# A minibinder against a MoaD/ThiS family protein

Our target was a MoaD/ThiS family protein from Candidatus Lokiarchaeota archaeon.

The target sequence: MVEVKVKLLNLYRIKIGKKYLIYEGETVRDIVRQFIADYKDIIKPEFIEDGLFIDKNLIFVNGRDIDYLDKFDTKLKDGDEIMMSWPLNIGLA

The starting binder, a minibinder of 86 residues: SLSKSDEKLLKKAAKLLEQNPKIAEKFAYAFQIVYVEFFKKGKELDYDDMLKKFLKIVAKNKKAFSSLTDQQIRMSFRVLFDFQNS

Computed backbone of the complex, before any changes:
Amino acid sequence: MVEVKVKLLNLYRIKIGKKYLIYEGETVRDIVRQFIADYKDIIKPEFIEDGLFIDKNLIFVNGRDIDYLDKFDTKLKDGDEIMMSWPLNIGLA
Amino acid sequence: SLSKSDEKLLKKAAKLLEQNPKIAEKFAYAFQIVYVEFFKKGKELDYDDMLKKFLKIVAKNKKAFSSLTDQQIRMSFRVLFDFQNS
């Protein structure tokens, strides 16, 4: 298990009131499950399936989109930084 | 190192966003679109380029922002930019 910092993008910062969160886990999946469990009251249910974000959520490890890694199975190392982006498939209108 | 007038405008924009959560959410969503684009490319955050893209998104979504002046929109971007980098 490693400790990772989750950097919150502006929309999550506004809704949660923190710049970052600290979690422990081995994979992106471990971190995302903890995040969703903590903040499901502010995340729309249609974005969640089986305790994970549905496809098209933008999650980054050290600036790389997990779609170009092993997605939720991406393994984490000490000092890794995850960025959580609010789902962009919702329009402004 | 803000001018006194800019500092006043920035404070007004911050208060606007604080007092209007739904407007603040719409601005934050537009900001997030731009921020993620720059973040994916590994670019340094270029204020002027990001602002330009932000203003294009706002212009395409006039109904969401129709009650706001150009100055309010620009200063709201500055509030969000500073907040993200604090």

Every structure and binding effect I describe was computed, and none was measured.

## Helix 2 and the target's F60

The first mutant changed F to L at position 39, in the binder's second helix, and its predicted affinity improved. The starting design had no reliable placement on the target, so I have no old contacts to compare. L39, though, settled against the target's F60 and M83, which suggests that this greasy patch suited a leucine better than a larger, rigid ring. This became the best design so far.

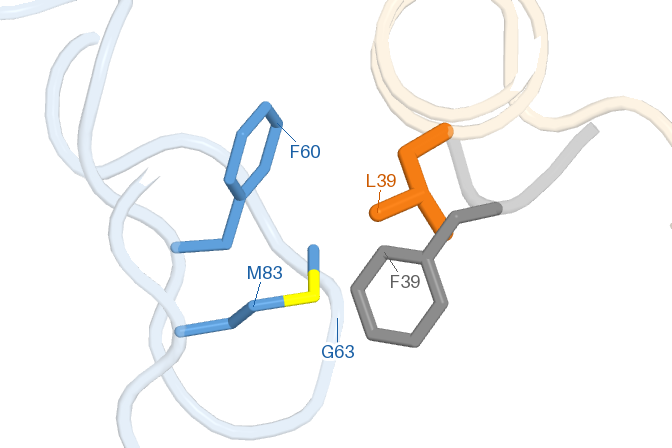
F to L at position 39 near target F60, G63 and M83, with the old side chain gray, the new one orange and the target's residues blue, as in all the close-ups. Throughout, dashed lines are the polar contacts of just the one model drawn; the discussion ignores those that don't recur across predictions.

Next door came K to L at position 40, and that binder underperformed the best design so far in the predictions. K40 had lain against the target's N57 and F60 while hydrogen bonding to the backbone of N57. Leucine has no polar tip to make that bond, which may be why the complex no longer had a dependable model. The lysine stayed.

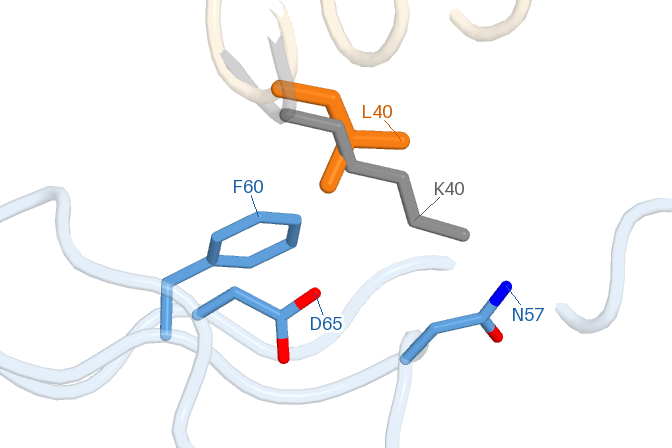
K to L at position 40, with target N57, F60 and D65.

## Helix 4 and the target's N10

With Q to F at position 84, in the fourth helix, the computed affinity sank far below that of the best design so far. Q84 had hydrogen bonded to the backbone of the target's L8 and N10, rested on L9 and N10, and reached R13 through its own backbone. The mutant could not be placed with confidence. A bulky ring probably fitted poorly so close to the target's main chain, and it was discarded.

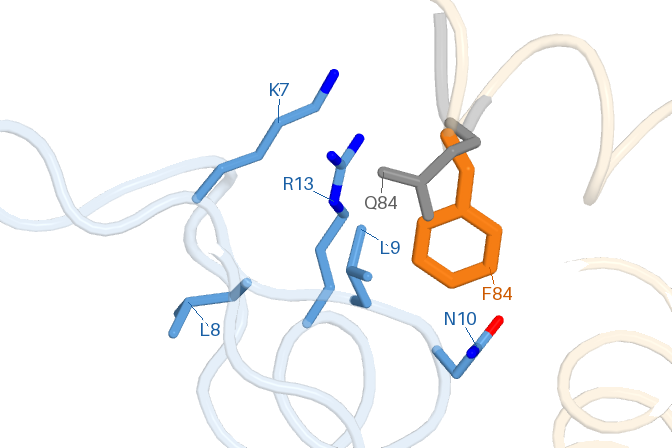
Q to F at position 84, with target K7, L8, L9, N10 and R13.

One turn earlier, introducing L to N at position 80 greatly increased the predicted affinity. L80 had leaned on the target's N10 and hydrogen bonded to it through the binder's backbone. N80 kept that bond and added one from its side chain, although binder Q32 lost touch with target L88. An amide was apparently a better partner for asparagine than a hydrocarbon had been. The mutation joined L39 in the best design so far.

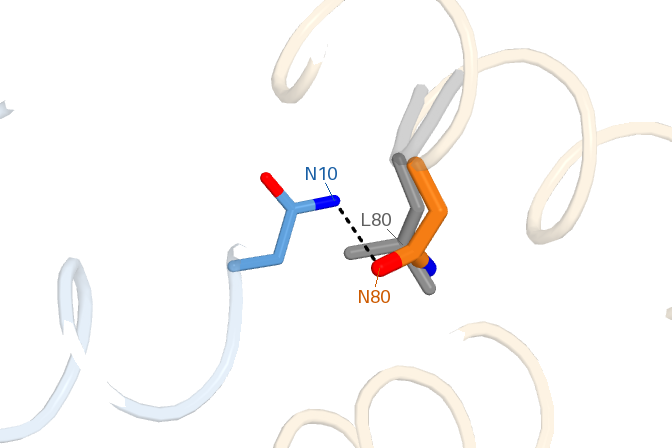
L to N at position 80, with target N10.

## Along the face of helix 2

As far as modelled binding went, V to A at position 36 was highly detrimental. V36 had only grazed the target's L9, F60 and S85, and A36 just brushed L58 and F60. Yet binder K40 also came off F60, and Q84 lost its backbone bond to target N10. Perhaps the valine's bulk helped seat the whole helix, however light its own contacts. It was retained.

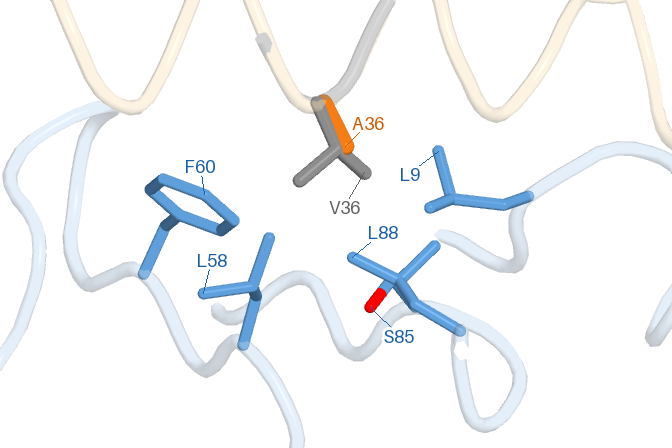
V to A at position 36, with target L9, L58, F60, S85 and L88.

Changing E to D at position 25 was expected to make binding much weaker. Both acids touched the target's L11 and formed a salt bridge with its K15, so the contacts did not explain the drop. Aspartate is shorter and less comfortable in a helix, but that is only a possible reason. The glutamate stayed.

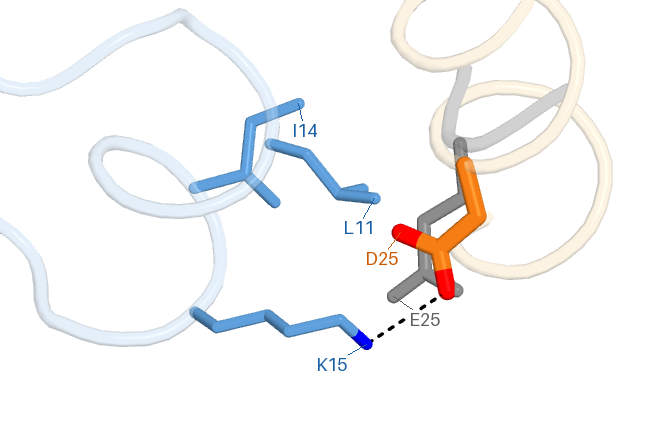
E to D at position 25, with target L11, I14 and K15.

For the mutant with Y to M at position 29, the predicted affinity declined. Y29 had spread across the target's L11, W86, L88, I90 and L92. Methionine kept L11, W86 and L92 but let go of L88 and I90, and binder Q84 lost its bond to the target's L8 backbone. A broad ring seemed to cover this hydrophobic surface better than a thin, flexible chain, and the tyrosine was kept.

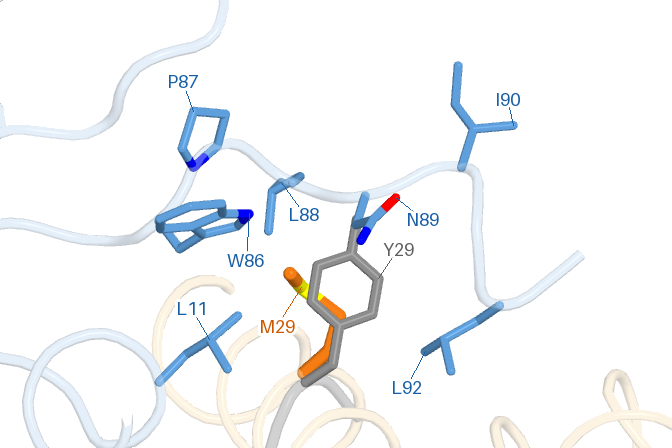
Y to M at position 29, with target L11, W86, P87, L88, N89, I90 and L92.

## The aromatic residues of helix 4

The binder bearing F to Y at position 81 was predicted to underperform the best design so far. Neither ring made lasting contact with the target, so the interface offered no explanation. The added hydroxyl may have disturbed the binder's own packing. The mutation was set aside.

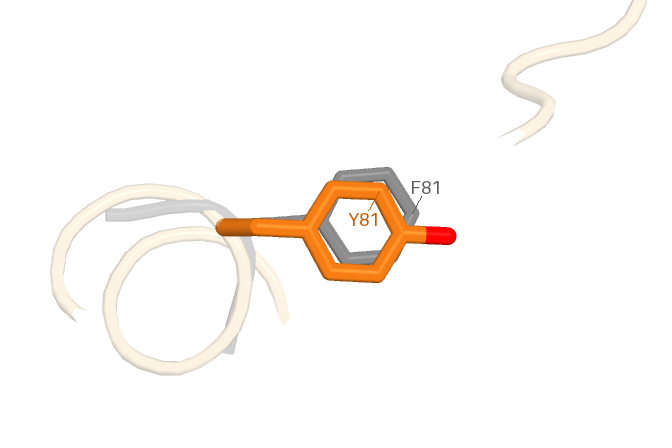
F to Y at position 81, with no target residue close enough to be drawn.

With F to Q at position 83, the modelled affinity fell far below that of the best design so far. F83 had lain against the target's N10 and R13, and glutamine preserved only the backbone hydrogen bond to R13. Binder Q84 lost its backbone bonds to both residues, and new contacts from Q32 and V36 to target L88 did not compensate. A flat ring likely gave those polar side chains a surface to rest on, so F83 remained.

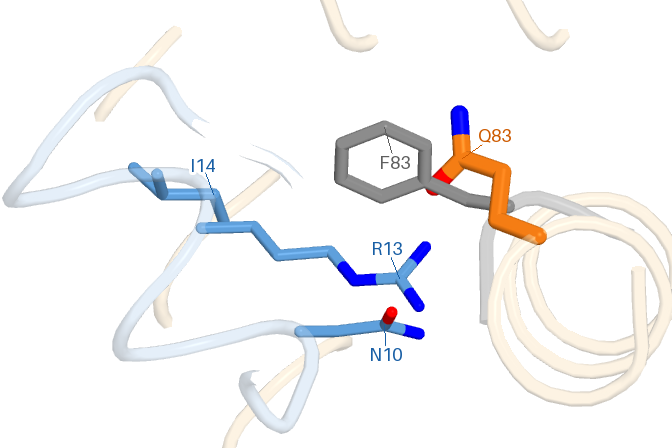
F to Q at position 83, with target N10, R13 and I14.

## The middle of helix 2

Introducing Q to R at position 32 sharply decreased the predicted affinity. Q32 had been tucked among the target's L9, S85 and W86, hydrogen bonded to the backbone of W86. With arginine, no trustworthy binding arrangement emerged. The site was presumably too cramped for a long side chain, or unsuited to positive charge, and the mutant was dropped.

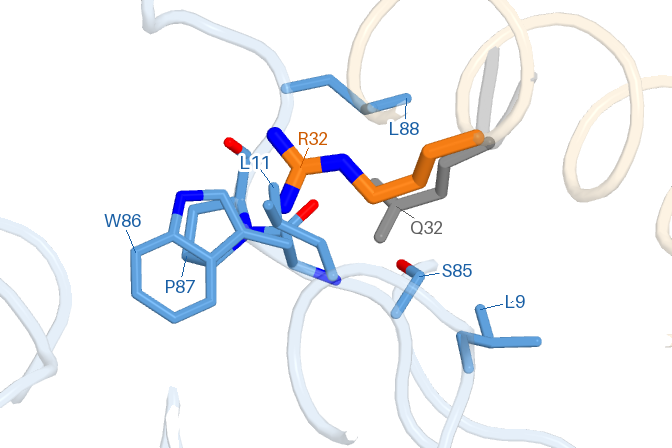
Q to R at position 32, with the mutant laid onto the earlier design's pose beside target L9, L11, S85, W86, P87 and L88.

At the same site, Q to D at position 32 was highly beneficial for computed binding. Aspartate gave up S85 and W86, nestled against the target's L9, N10 and L88, and hydrogen bonded to the backbone of N10 and L11. Binder F31 now met target N10, while I33 and V36 met L88.

Why might that help? N10 and L11 begin a target helix, where backbone NH groups typically lack partners. A short, negative side chain can cap such a helix end, which would also fit the result with arginine. D32 joined L39 and N80 in the best design so far.

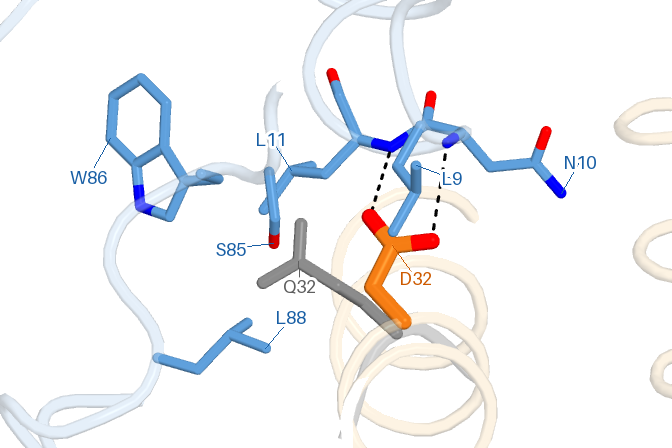
Q to D at position 32, with target L9, N10, L11, S85, W86 and L88.

## The end of helix 4

Changing Q to T at position 84 was expected to make binding much weaker. Threonine hydrogen bonded to the target's N10 and, through its own backbone, to K7, but lost glutamine's links to L8, L9 and R13. Around target N10, binder D32 gained a hydrogen bond, F31 withdrew, and N80 traded its hydrogen bonds for simple contact. The hydroxyl may have upset that network, and Q84 stayed.

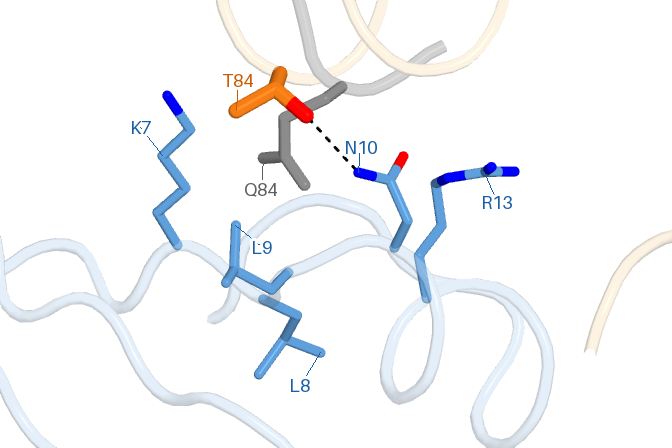
Q to T at position 84, with target K7, L8, L9, N10 and R13.

For the mutant with F to Y at position 83, the predicted affinity held steady. Tyrosine rested on the target's N10 and R13 and kept the backbone bond to R13, just as phenylalanine had, though binder L39 slipped off target M83. Set beside the glutamine mutant, this pointed to the ring as the useful feature. With no clear gain, F83 was kept.

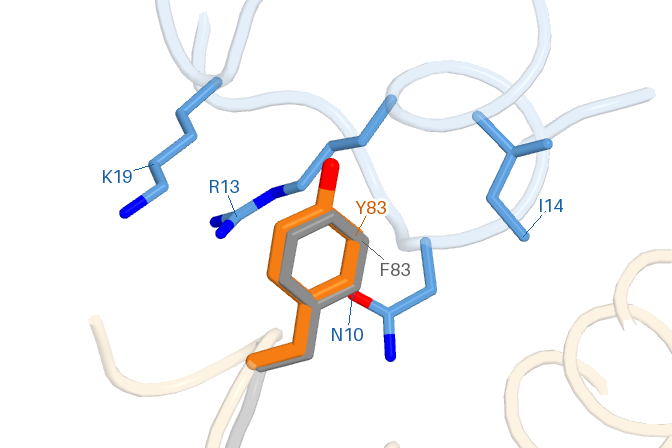
F to Y at position 83, with target N10, R13, I14 and K19.

## Around the edges of the interface

The binder bearing A to R at position 24, in helix 2, performed like the best design so far in the predictions. Alanine had scarcely reached the target's I14, whereas arginine lay against it. That extra contact may have been too peripheral to matter, and it was not carried forward.

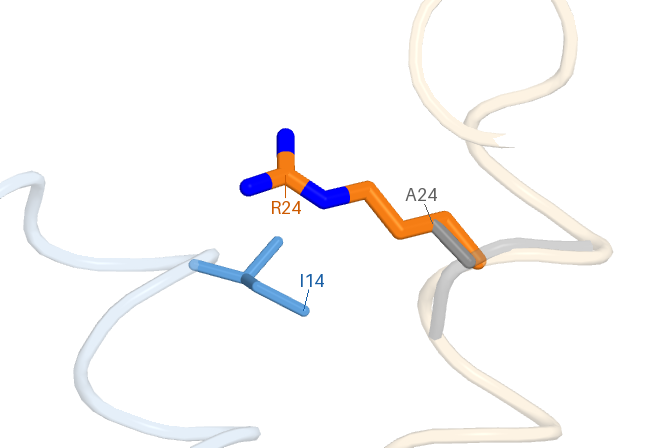
A to R at position 24, with target I14.

With Y to F at position 29, the computed affinity stayed about level. Phenylalanine kept the contacts with the target's L11, W86 and L88 and added I90, G91 and L92. It gave up tyrosine's hydrogen bond to the L88 backbone, and binder L39 lost target M83. Given the decline with methionine, the ring seemed to matter more than its hydroxyl. Y29 stayed.

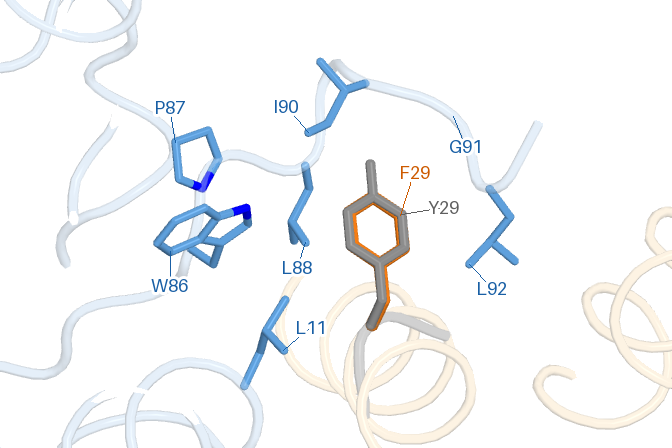
Y to F at position 29, with target L11, W86, P87, L88, I90, G91 and L92.

Introducing Q to V at position 84 left the predicted affinity essentially unchanged, and it was not adopted. Valine replaced glutamine's hydrogen bonds with a backbone bond to the target's K7, and still touched N10. Elsewhere, binder E25 came to rest on target K15 and K40 on I90, while S86 switched its hydrogen bond from target K19 to R13.

So glutamine's bonds were apparently replaceable. Valine is shaped much like threonine, but here binder N80 kept its hydrogen bonds to target N10, which might account for the difference between those mutants.

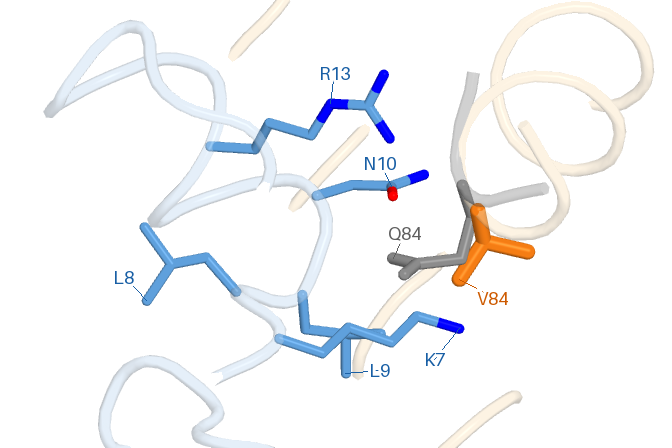
Q to V at position 84, with target K7, L8, L9, N10 and R13.

As far as modelled binding went, Y to F at position 35, in helix 2, was neutral. Both rings sat against the target's L9 and M83, so the hydroxyl appeared to add little on this nonpolar patch. The tyrosine remained.

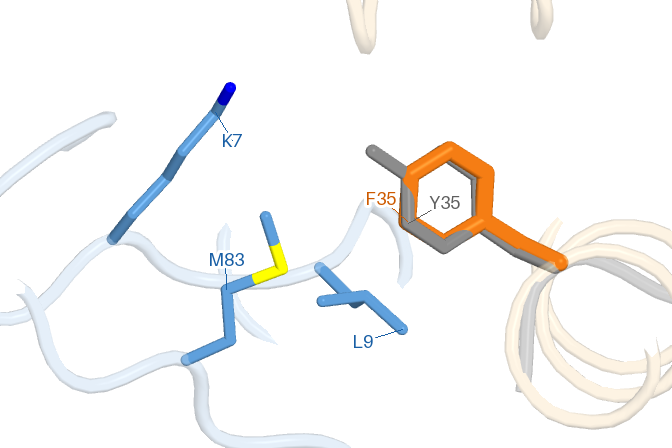
Y to F at position 35, with target K7, L9 and M83.

## The interface as a whole

The best design overall carried three mutations: F to L at position 39, L to N at position 80 and Q to D at position 32. It was predicted to bind far better than the starting design, and its interface was modelled with confidence.

Its sequence: SLSKSDEKLLKKAAKLLEQNPKIAEKFAYAFDIVYVEFLKKGKELDYDDMLKKFLKIVAKNKKAFSSLTDQQIRMSFRVNFDFQNS

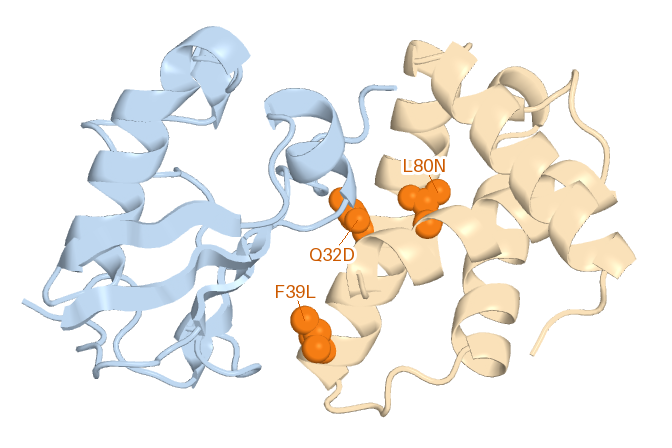
The final complex, with the target pale blue, the binder pale orange and the side chains that differ from the start as orange spheres.

What did this target want? The predictions favored a binder whose second and fourth helices converged on the target's N10. That meant a short acid at position 32 for the backbone of N10 and L11, asparagine at 80 for a side-chain hydrogen bond, and an aromatic ring at 83 against N10 and R13. Position 84 accepted glutamine or valine.

Along helix 2, they favored hydrophobic cover: an aromatic ring at 29 over the target's L11, W86 and L88, either phenylalanine or tyrosine at 35, valine at 36, and leucine at 39 against F60 and M83. Long charged side chains flanked that strip, with binder E25 pairing with target K15 and binder K40 with target D65 in the final model.

They argued against arginine at 32, phenylalanine at 39, phenylalanine or threonine at 84, leucine at 40 or 80, and removing the rings at 29 and 83. Even modest changes, such as shortening E25, trimming V36 or adding a hydroxyl to F81, weakened predicted binding.